# Side-chain edits in a minibinder against photosystem reaction center subunit H

The target is photosystem reaction center subunit H from Sphingomonadales: MAQTEPTQLLLQSNKSDAMPVRSRDGDKIGSLHTLMVNKRSGQALYAVLTIGGFLGIGKAYYPLPFSLLQFDPVNDTYVITIDRRVLEGGPSWAANAPEFDQAYADRVSKYYDVAGEDLSLG

The starting design is a 63-residue minibinder: SDILSDHIKYVVPIKGPIFLLAFEDIDTGKLYAHIQGEDSPNLEFDTEEELKEYAKEIDEKYR

The two are predicted to dock like this:
């Protein structure tokens, strides 16, 4: 169960068996939980990763600008392009998701030093 | 266009920054998708089989 099947054509957001996410050095750090998508353009703006937890205990959710997530088809895994310590120090939640409004999105983008996303478009 | 986070049905990772994002229209059941990581129009599909075949083509393109 450590690896997802490579033949899965489509992944639904919020699946319990989300594909693994690894650091640049190959260590598994968590899984892709869901995507935050612009309702108008269809562009993924942030990925929400789950990190930590043992059988669902102690799990935390980390929003990551989508541009910092890549896919490695050789190893069939998602990879973050930043140091894992940067991710682990970033905005996160455990039980109650924040309202993902413009202010929160800006906080995430600023932390990772990426261009902000305009959620009010229009 | 009417695209919602709750309507993302599939994420098809391809390579590097290239992802195929697929959505389902709740009212009609139609699938549509576009490639993120490059400019791409939304494409419509009648069946998951058609979408899977397109995903295979894209996967091979970026190998």
């Amino acid at each position: 169960m450590a690896q997802t099947e490579p033949t899965q054509l489509l992944l639904q957001s919020n699946k319990s068996d989300a594909m693994p996410v690894r650091s640049r050095d190959g260590d598994k750090i968590g899984s892709l939980h869901t995507l935050m998508v612009n309702k108008r353009s269809g562009q993924a703006l942030y990925a929400v990763l789950t990190i930590g937890g043992f059988l669902g205990i102690g799990k935390a959710y980390y929003p990551l600008p989508f541009s910092l997530l890549q896919f490695d088809p050789v190893n069939d895994t998602y990879v973050i392009t930043i140091d894992r310590r940067v991710l682990e120090g970033g905005p996160s939640w455990a039980a109650n998701a924040p309202e993902f409004d413009q202010a929160y999105a800006d906080r995430v983008s600023k932390y990772y030093d990426v261009a902000g996303e305009d959620l009010s478009l229009g | 266009s009417d695209i919602l986070s709750d309507h993302i049905k599939y994420v098809v990772p391809i390579k590097g920054p290239i992802f195929l994002l697929a959505f389902e229209d709740i009212d009609t059941g139609k699938l549509y998708a576009h490639i993120q990581g490059e400019d791409s129009p939304n494409l419509e599909f009648d069946t998951e089989e058609e979408l899977k075949e397109y995903a295979k083509e894209i996967d091979e393109k970026y190998r």

The site comprises the target strand from L32 to N38, the following loop from K39 to A44, the L9–S13 segment, and an aromatic patch of F66, F71 and Y78. The binder meets it mainly through three strands. The structures and binding effects described here, however plausible, are computed rather than measured. Each round edits the running best, initially the starting design.

1. A22L enlarges a residue in the binder's second strand that has no stable target contact. Seemingly, the variant's predicted affinity is lower than that of the running best. It cannot be placed reliably on the target, and the contacts do not explain the loss.

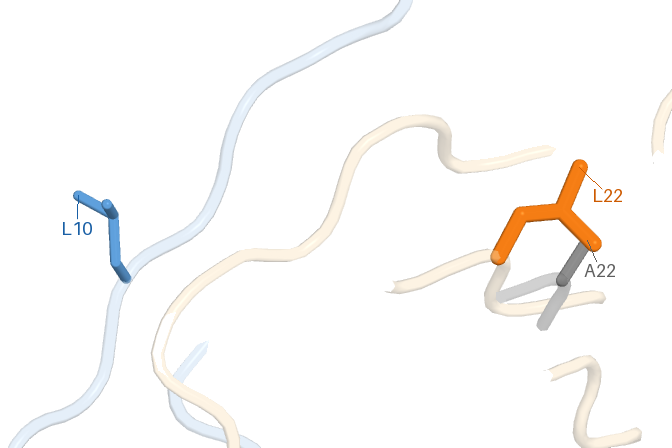
A22L near target L10, with the old side chain gray, the new one orange and the target blue. The close-ups each come from a single predicted structure, whose polar contacts are dashed; a bond that most other predictions lack is treated as absent in the text.

2. I3F replaces a first-strand isoleucine that rests against target K39. Modelled in complex with the target, the variant is seemingly a stronger binder, and it becomes the running best. F3 reaches target M36, V37, N38, F100 and L119. The larger ring probably buries a mostly nonpolar surface that isoleucine leaves uncovered.

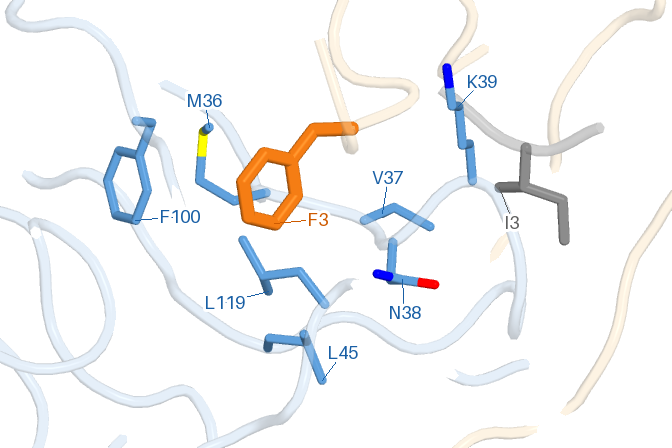
I3F, with the old binder laid onto the new pose, among target M36–K39, L45, F100 and L119.

3. Q36Y changes a third-strand glutamine that lies against target Q43, A44 and F66 and hydrogen-bonds to the A44 backbone. The edit likely makes the binder much looser in the model. No dependable pose emerges. Tyrosine may be too bulky and rigid to reproduce the amide's hydrogen bond.

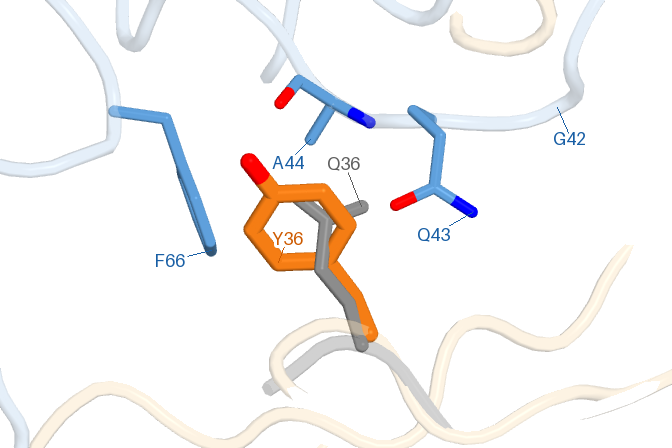
Q36Y, laid onto the earlier pose, beside target G42, Q43, A44 and F66.

4. P13W replaces a first-strand proline nestled against target M19, F71 and Y78. It is expected to lower affinity greatly. The variant's placement is uncertain, but an indole plausibly crowds a spot that suits the compact proline ring.

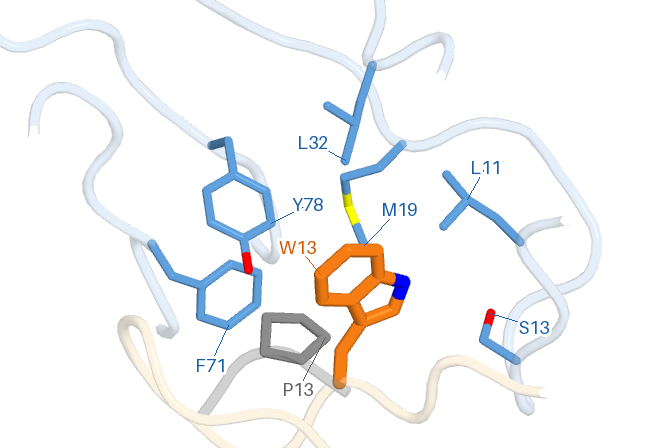
P13W with target M19, L32, F71 and Y78.

5. F3W, D6S and P13L come together. Binder F3 touches target M36–N38, F100 and L119, P13 touches M19, F71 and Y78, and D6 has no lasting partner. Predicted affinity is far lower than that of the running best. The new contacts are unresolved; added bulk at two packed positions may be responsible, though the effects cannot be separated.

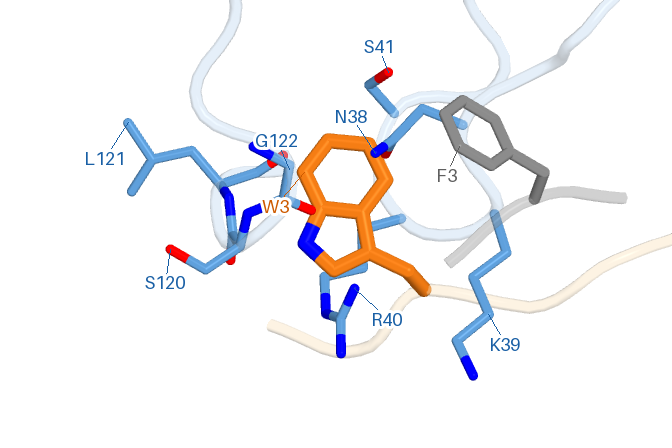
F3W, laid onto the earlier pose, near target N38–S41 and L119–G122.

6. F3V, K15L and G16V alter the ring beside target F100, a lysine against target P73, and a loop glycine whose backbone bonds to that of target F71. The modelled variant is seemingly a much weaker binder. It has no clear pose. Valine might underfill the space at position 3 or strain the loop at position 16.

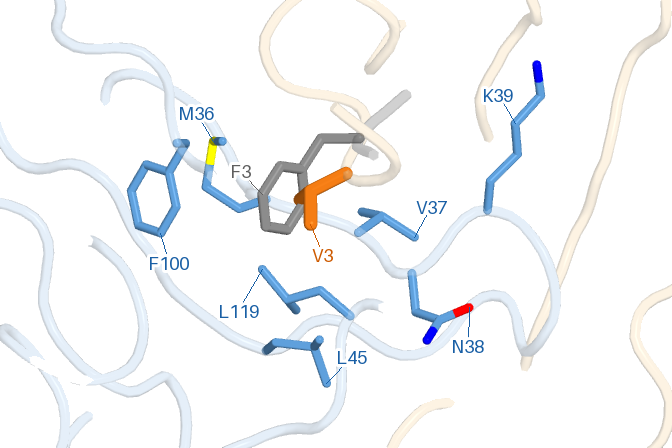
F3V among target M36–K39, L45, F100 and L119.

7. L4F, S5K and K9L all fall in the first strand. Binder L4 pairs with the backbone of target V37 and touches K39, S5 bonds to the target L35 backbone, and K9 grazes target Q12 and S13. Together they likely loosen the modelled binding. Without a trustworthy pose, loss of the serine's hydrogen bond is only one possible cause.

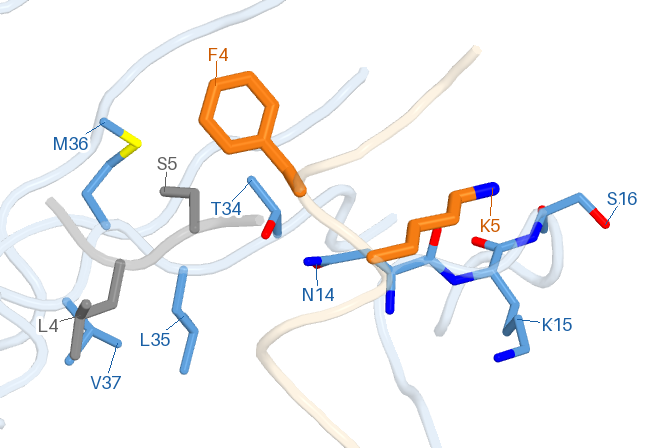
L4F and S5K, laid onto the earlier pose, near target N14–S16 and T34–V37.

8. I14V shortens a first-strand residue that only brushes target F71 and P73. It is expected to lower affinity. The pose shifts, yet valine brushes the same residues, so the contacts offer no clear explanation.

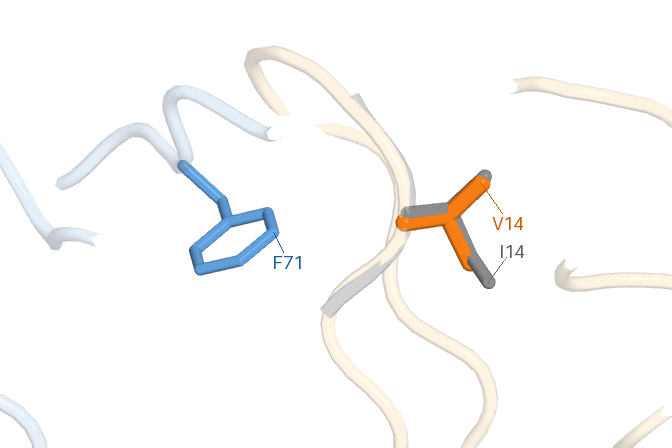
I14V beside target F71.

9. D2Y replaces a loop aspartate that makes a backbone hydrogen bond with target K39 and leans on L119. Seemingly, computed affinity is lower than that of the running best. Tyrosine lies against target L121 instead, which probably fails to repay the lost backbone bond.

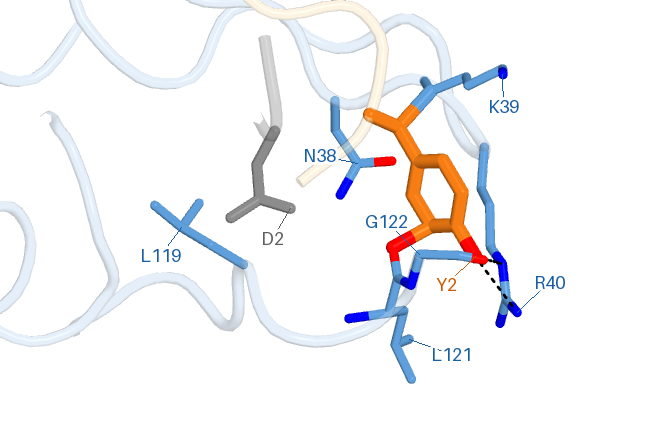
D2Y with target N38–R40, L119, L121 and G122.

10. F3L, P17L and F19Y change the ring beside target F100, a loop proline skimming target F66 and Q70, and a second-strand ring against target F66, F71 and Y78. In the model, the variant is a far weaker binder. Its position is undetermined. Lost aromatic surface at position 3, a freer loop or a buried hydroxyl at position 19 could each contribute.

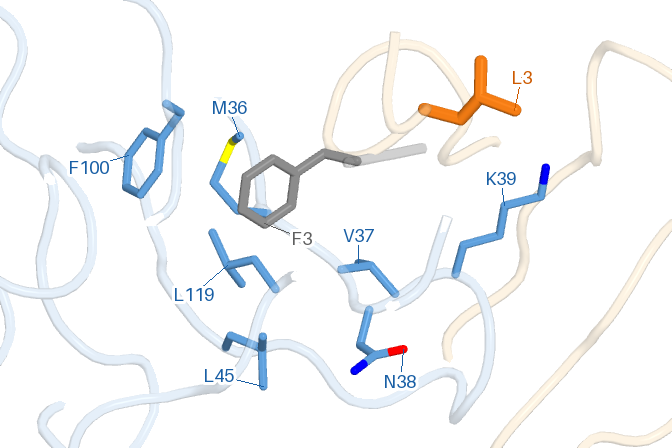
F3L among target M36–K39, L45, F100 and L119.

11. P13L, now alone, replaces the proline against target M19, F71 and Y78. It likely makes the binder looser in the model. Again no reliable pose results. Taken with P13W, this suggests that proline's small size or backbone constraint suits this design. The milder loss than in round 5 implies that F3W, D6S or both add harm there.

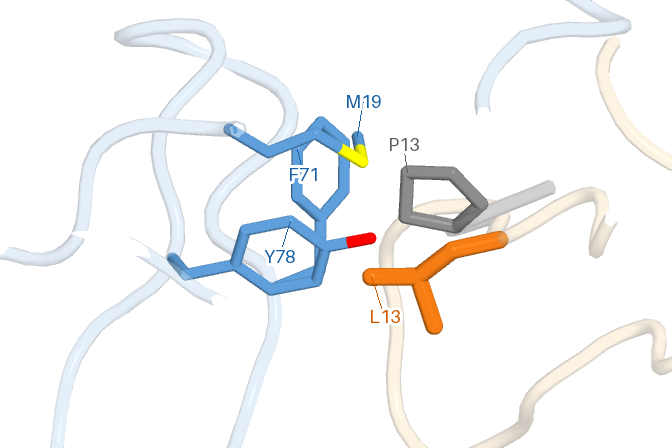
P13L, laid onto the earlier pose, beside target M19, F71 and Y78.

12. K9F, Q36R and K52R affect a lysine grazing target Q12 and S13, the glutamine bonded to target A44, and a helix lysine without steady target contact. They are expected to lower affinity sharply. The new contacts cannot be assigned. As in round 3, losing the glutamine amide is a plausible cause, although it is not isolated here.

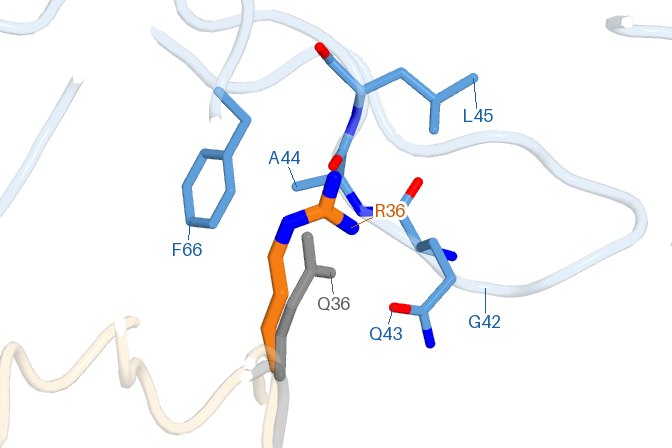
Q36R, laid onto the earlier pose, near target G42–L45 and F66.

13. L21F enlarges a second-strand leucine in light contact with target L35, V37, G42 and A44. Predicted affinity is seemingly far below that of the running best. No convincing complex forms. The space between the chains may accommodate leucine but not a rigid ring.

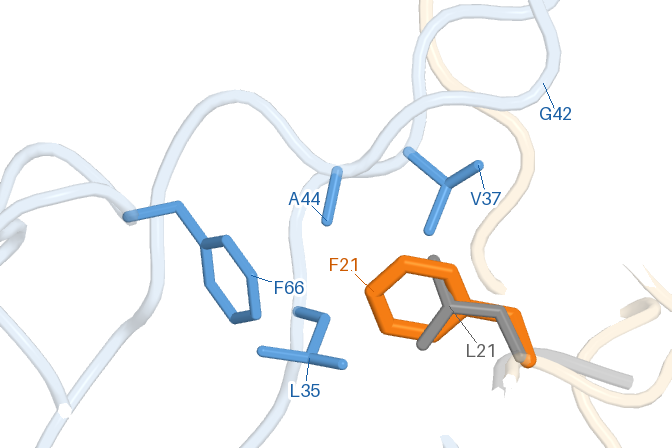
L21F with target L35, V37, G42, A44 and F66.

14. L4F, D6V and N42M are combined. Binder L4 pairs with the target V37 backbone and touches K39, while first-strand D6 and loop N42 lack stable partners. The modelled variant is seemingly a much stronger binder and becomes the running best. F4 keeps the old contacts and also packs against target V37; V6 pairs with the target L35 backbone and covers L35 and V37; M42 merely grazes target K39 and G42. As the pose shifts, binder F3 gains target L45 and A105, and I8 gains Y78, while binder V11 leaves L35 and P13 leaves F71 and Y78. Valine favors strands and probably extends the pairing between the chains, but no single edit can be credited.

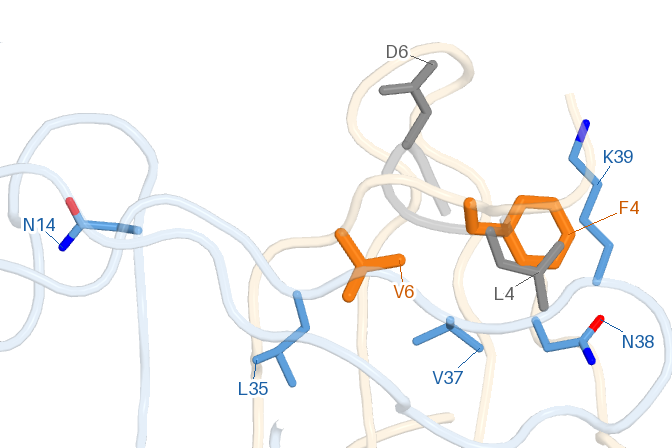
L4F and D6V with target N14, L35 and V37–K39.

15. Y10I, P13I and G37Y change a tyrosine paired with the target L11 backbone, a proline now without steady contact, and a loop glycine whose backbone bonds to target Q43. They likely make the modelled binding much looser. I10 only skims target L10, I13 meets F71, and Y37 keeps its bond and reaches F66. The pose shifts and binder V6 loses both its bond and its packing with target L35, so weakened strand pairing may outweigh the new contacts.

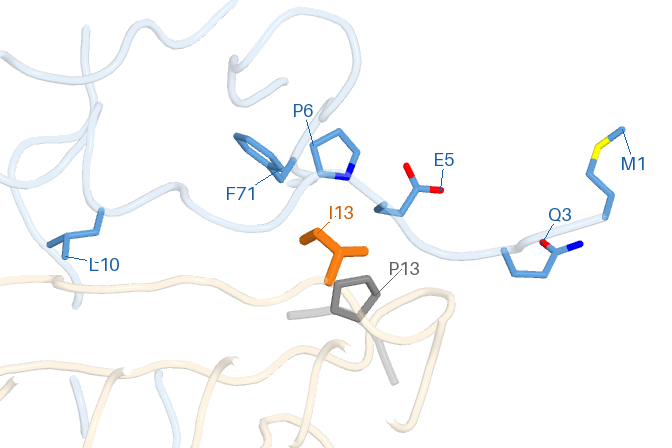
P13I with target M1, Q3, E5, P6, L10 and F71.

16. E24S, I35K and E48P alter a second-strand glutamate with no regular partner, a third-strand isoleucine whose backbone bonds to target Q43, and a helix glutamate brushing target Q12. They are expected to lower affinity greatly. K35 retains only a faint contact with Q43, S24 and P48 make no steady ones, and first-strand packing thins. The lost bond, or a proline disturbing the helix, may be responsible.

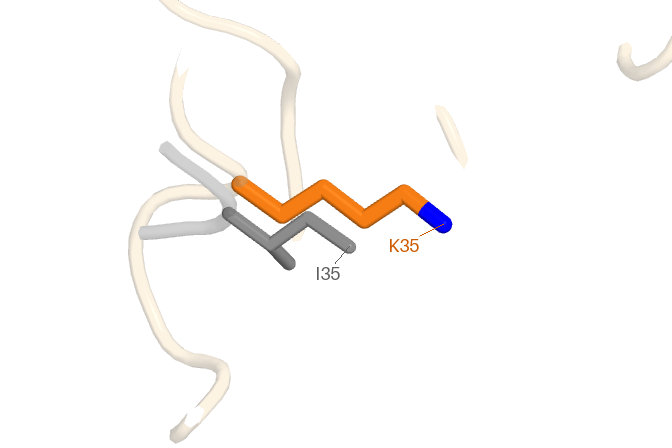
I35K, with no target residue close enough to be drawn.

17. S5Y replaces a first-strand serine lightly touching target L35 and M36. Seemingly, predicted affinity is far lower than that of the running best. Tyrosine finds no stable partner, the pose moves, and binder F3 and V11 lose target A105 and L11, respectively. A large side chain probably fits poorly here, consistent with the S5K-containing variant of round 7.

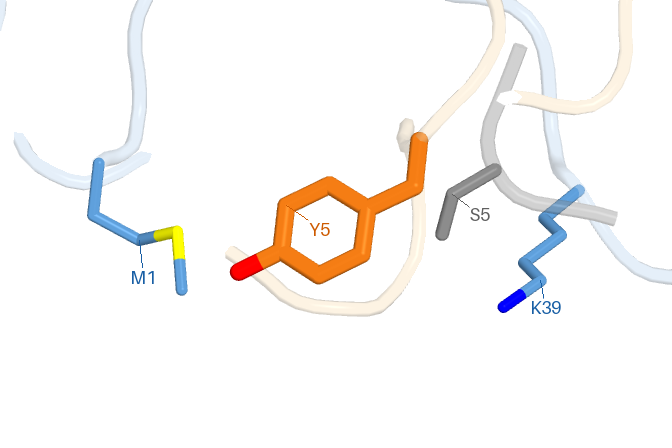
S5Y, with the old binder laid onto the new pose, near target M1 and K39.

18. F3E, H7Y and H34N come together. Binder F3 now contacts target M36–N38, L45, Y46, F100, A105 and L119; H7 grazes target S13, H33 and T34; and H34 hydrogen-bonds to target Q43 and the S41 and G42 backbones. The modelled variant is a much weaker binder. E3 retains only M36, Y7 meets target K15, and N34 keeps the Q43 bond but loses both backbone bonds. A charge in the nonpolar pocket and a shorter reach to the loop are both likely costs.

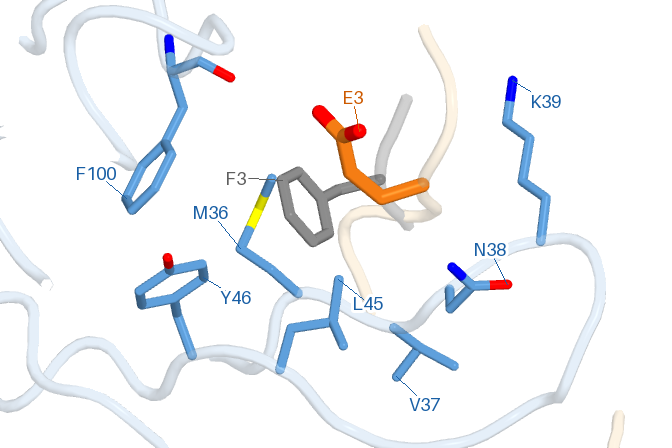
F3E among target M36–K39, L45, Y46 and F100.

19. K9L, Q36N and G37D change a lysine skimming target L11–S13, the glutamine bonded to target A44, and the glycine bonded to target Q43. They are predicted to make the binder much looser. All three new residues make only glancing contacts, both hydrogen bonds disappear, and binder V6 separates from target L35. Asparagine may be too short to reach A44, and aspartate may distort the glycine loop.

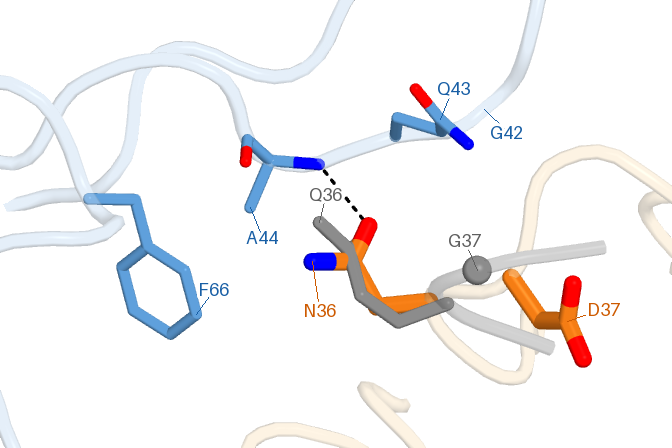
Q36N and G37D beside target G42, Q43, A44 and F66.

The best design overall is that of round 14, which carries I3F, L4F, D6V and N42M and is predicted to bind far better than the start, with a confidently modelled interface: SDFFSVHIKYVVPIKGPIFLLAFEDIDTGKLYAHIQGEDSPMLEFDTEEELKEYAKEIDEKYR

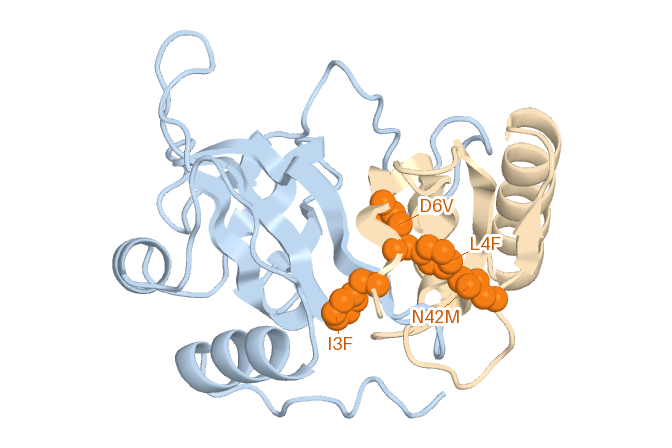
The final complex, with the target pale blue, the binder pale orange and the side chains that differ from the start as orange spheres.

The predictions favor a binder whose N-terminal segment pairs with the target backbone, through positions 2, 4 and 6 against target K39, V37 and L35, and position 10 against target L11. Phenylalanine at position 3, in the nonpolar pocket around target M36, L45, F100 and L119, is the one gain isolated by a single edit. Hydrophobic F4 and V6 are favored as part of a set with M42, and binder I8, V11, F19, L21 and F23 supply further nonpolar packing. The target's S41–A44 loop calls for polar partners of the right reach, namely binder H34 and Q36, supported by backbone bonds from I35, G37 and E38.

The predictions disfavor aromatic replacements at binder positions 2, 5, 21 and 36, larger residues at 13 and 22, and a shorter one at 14. Combined edits also argue, less directly, against changing F3 or shortening H34 and Q36. A new side-chain contact seems a poor trade whenever it costs backbone pairing with this target.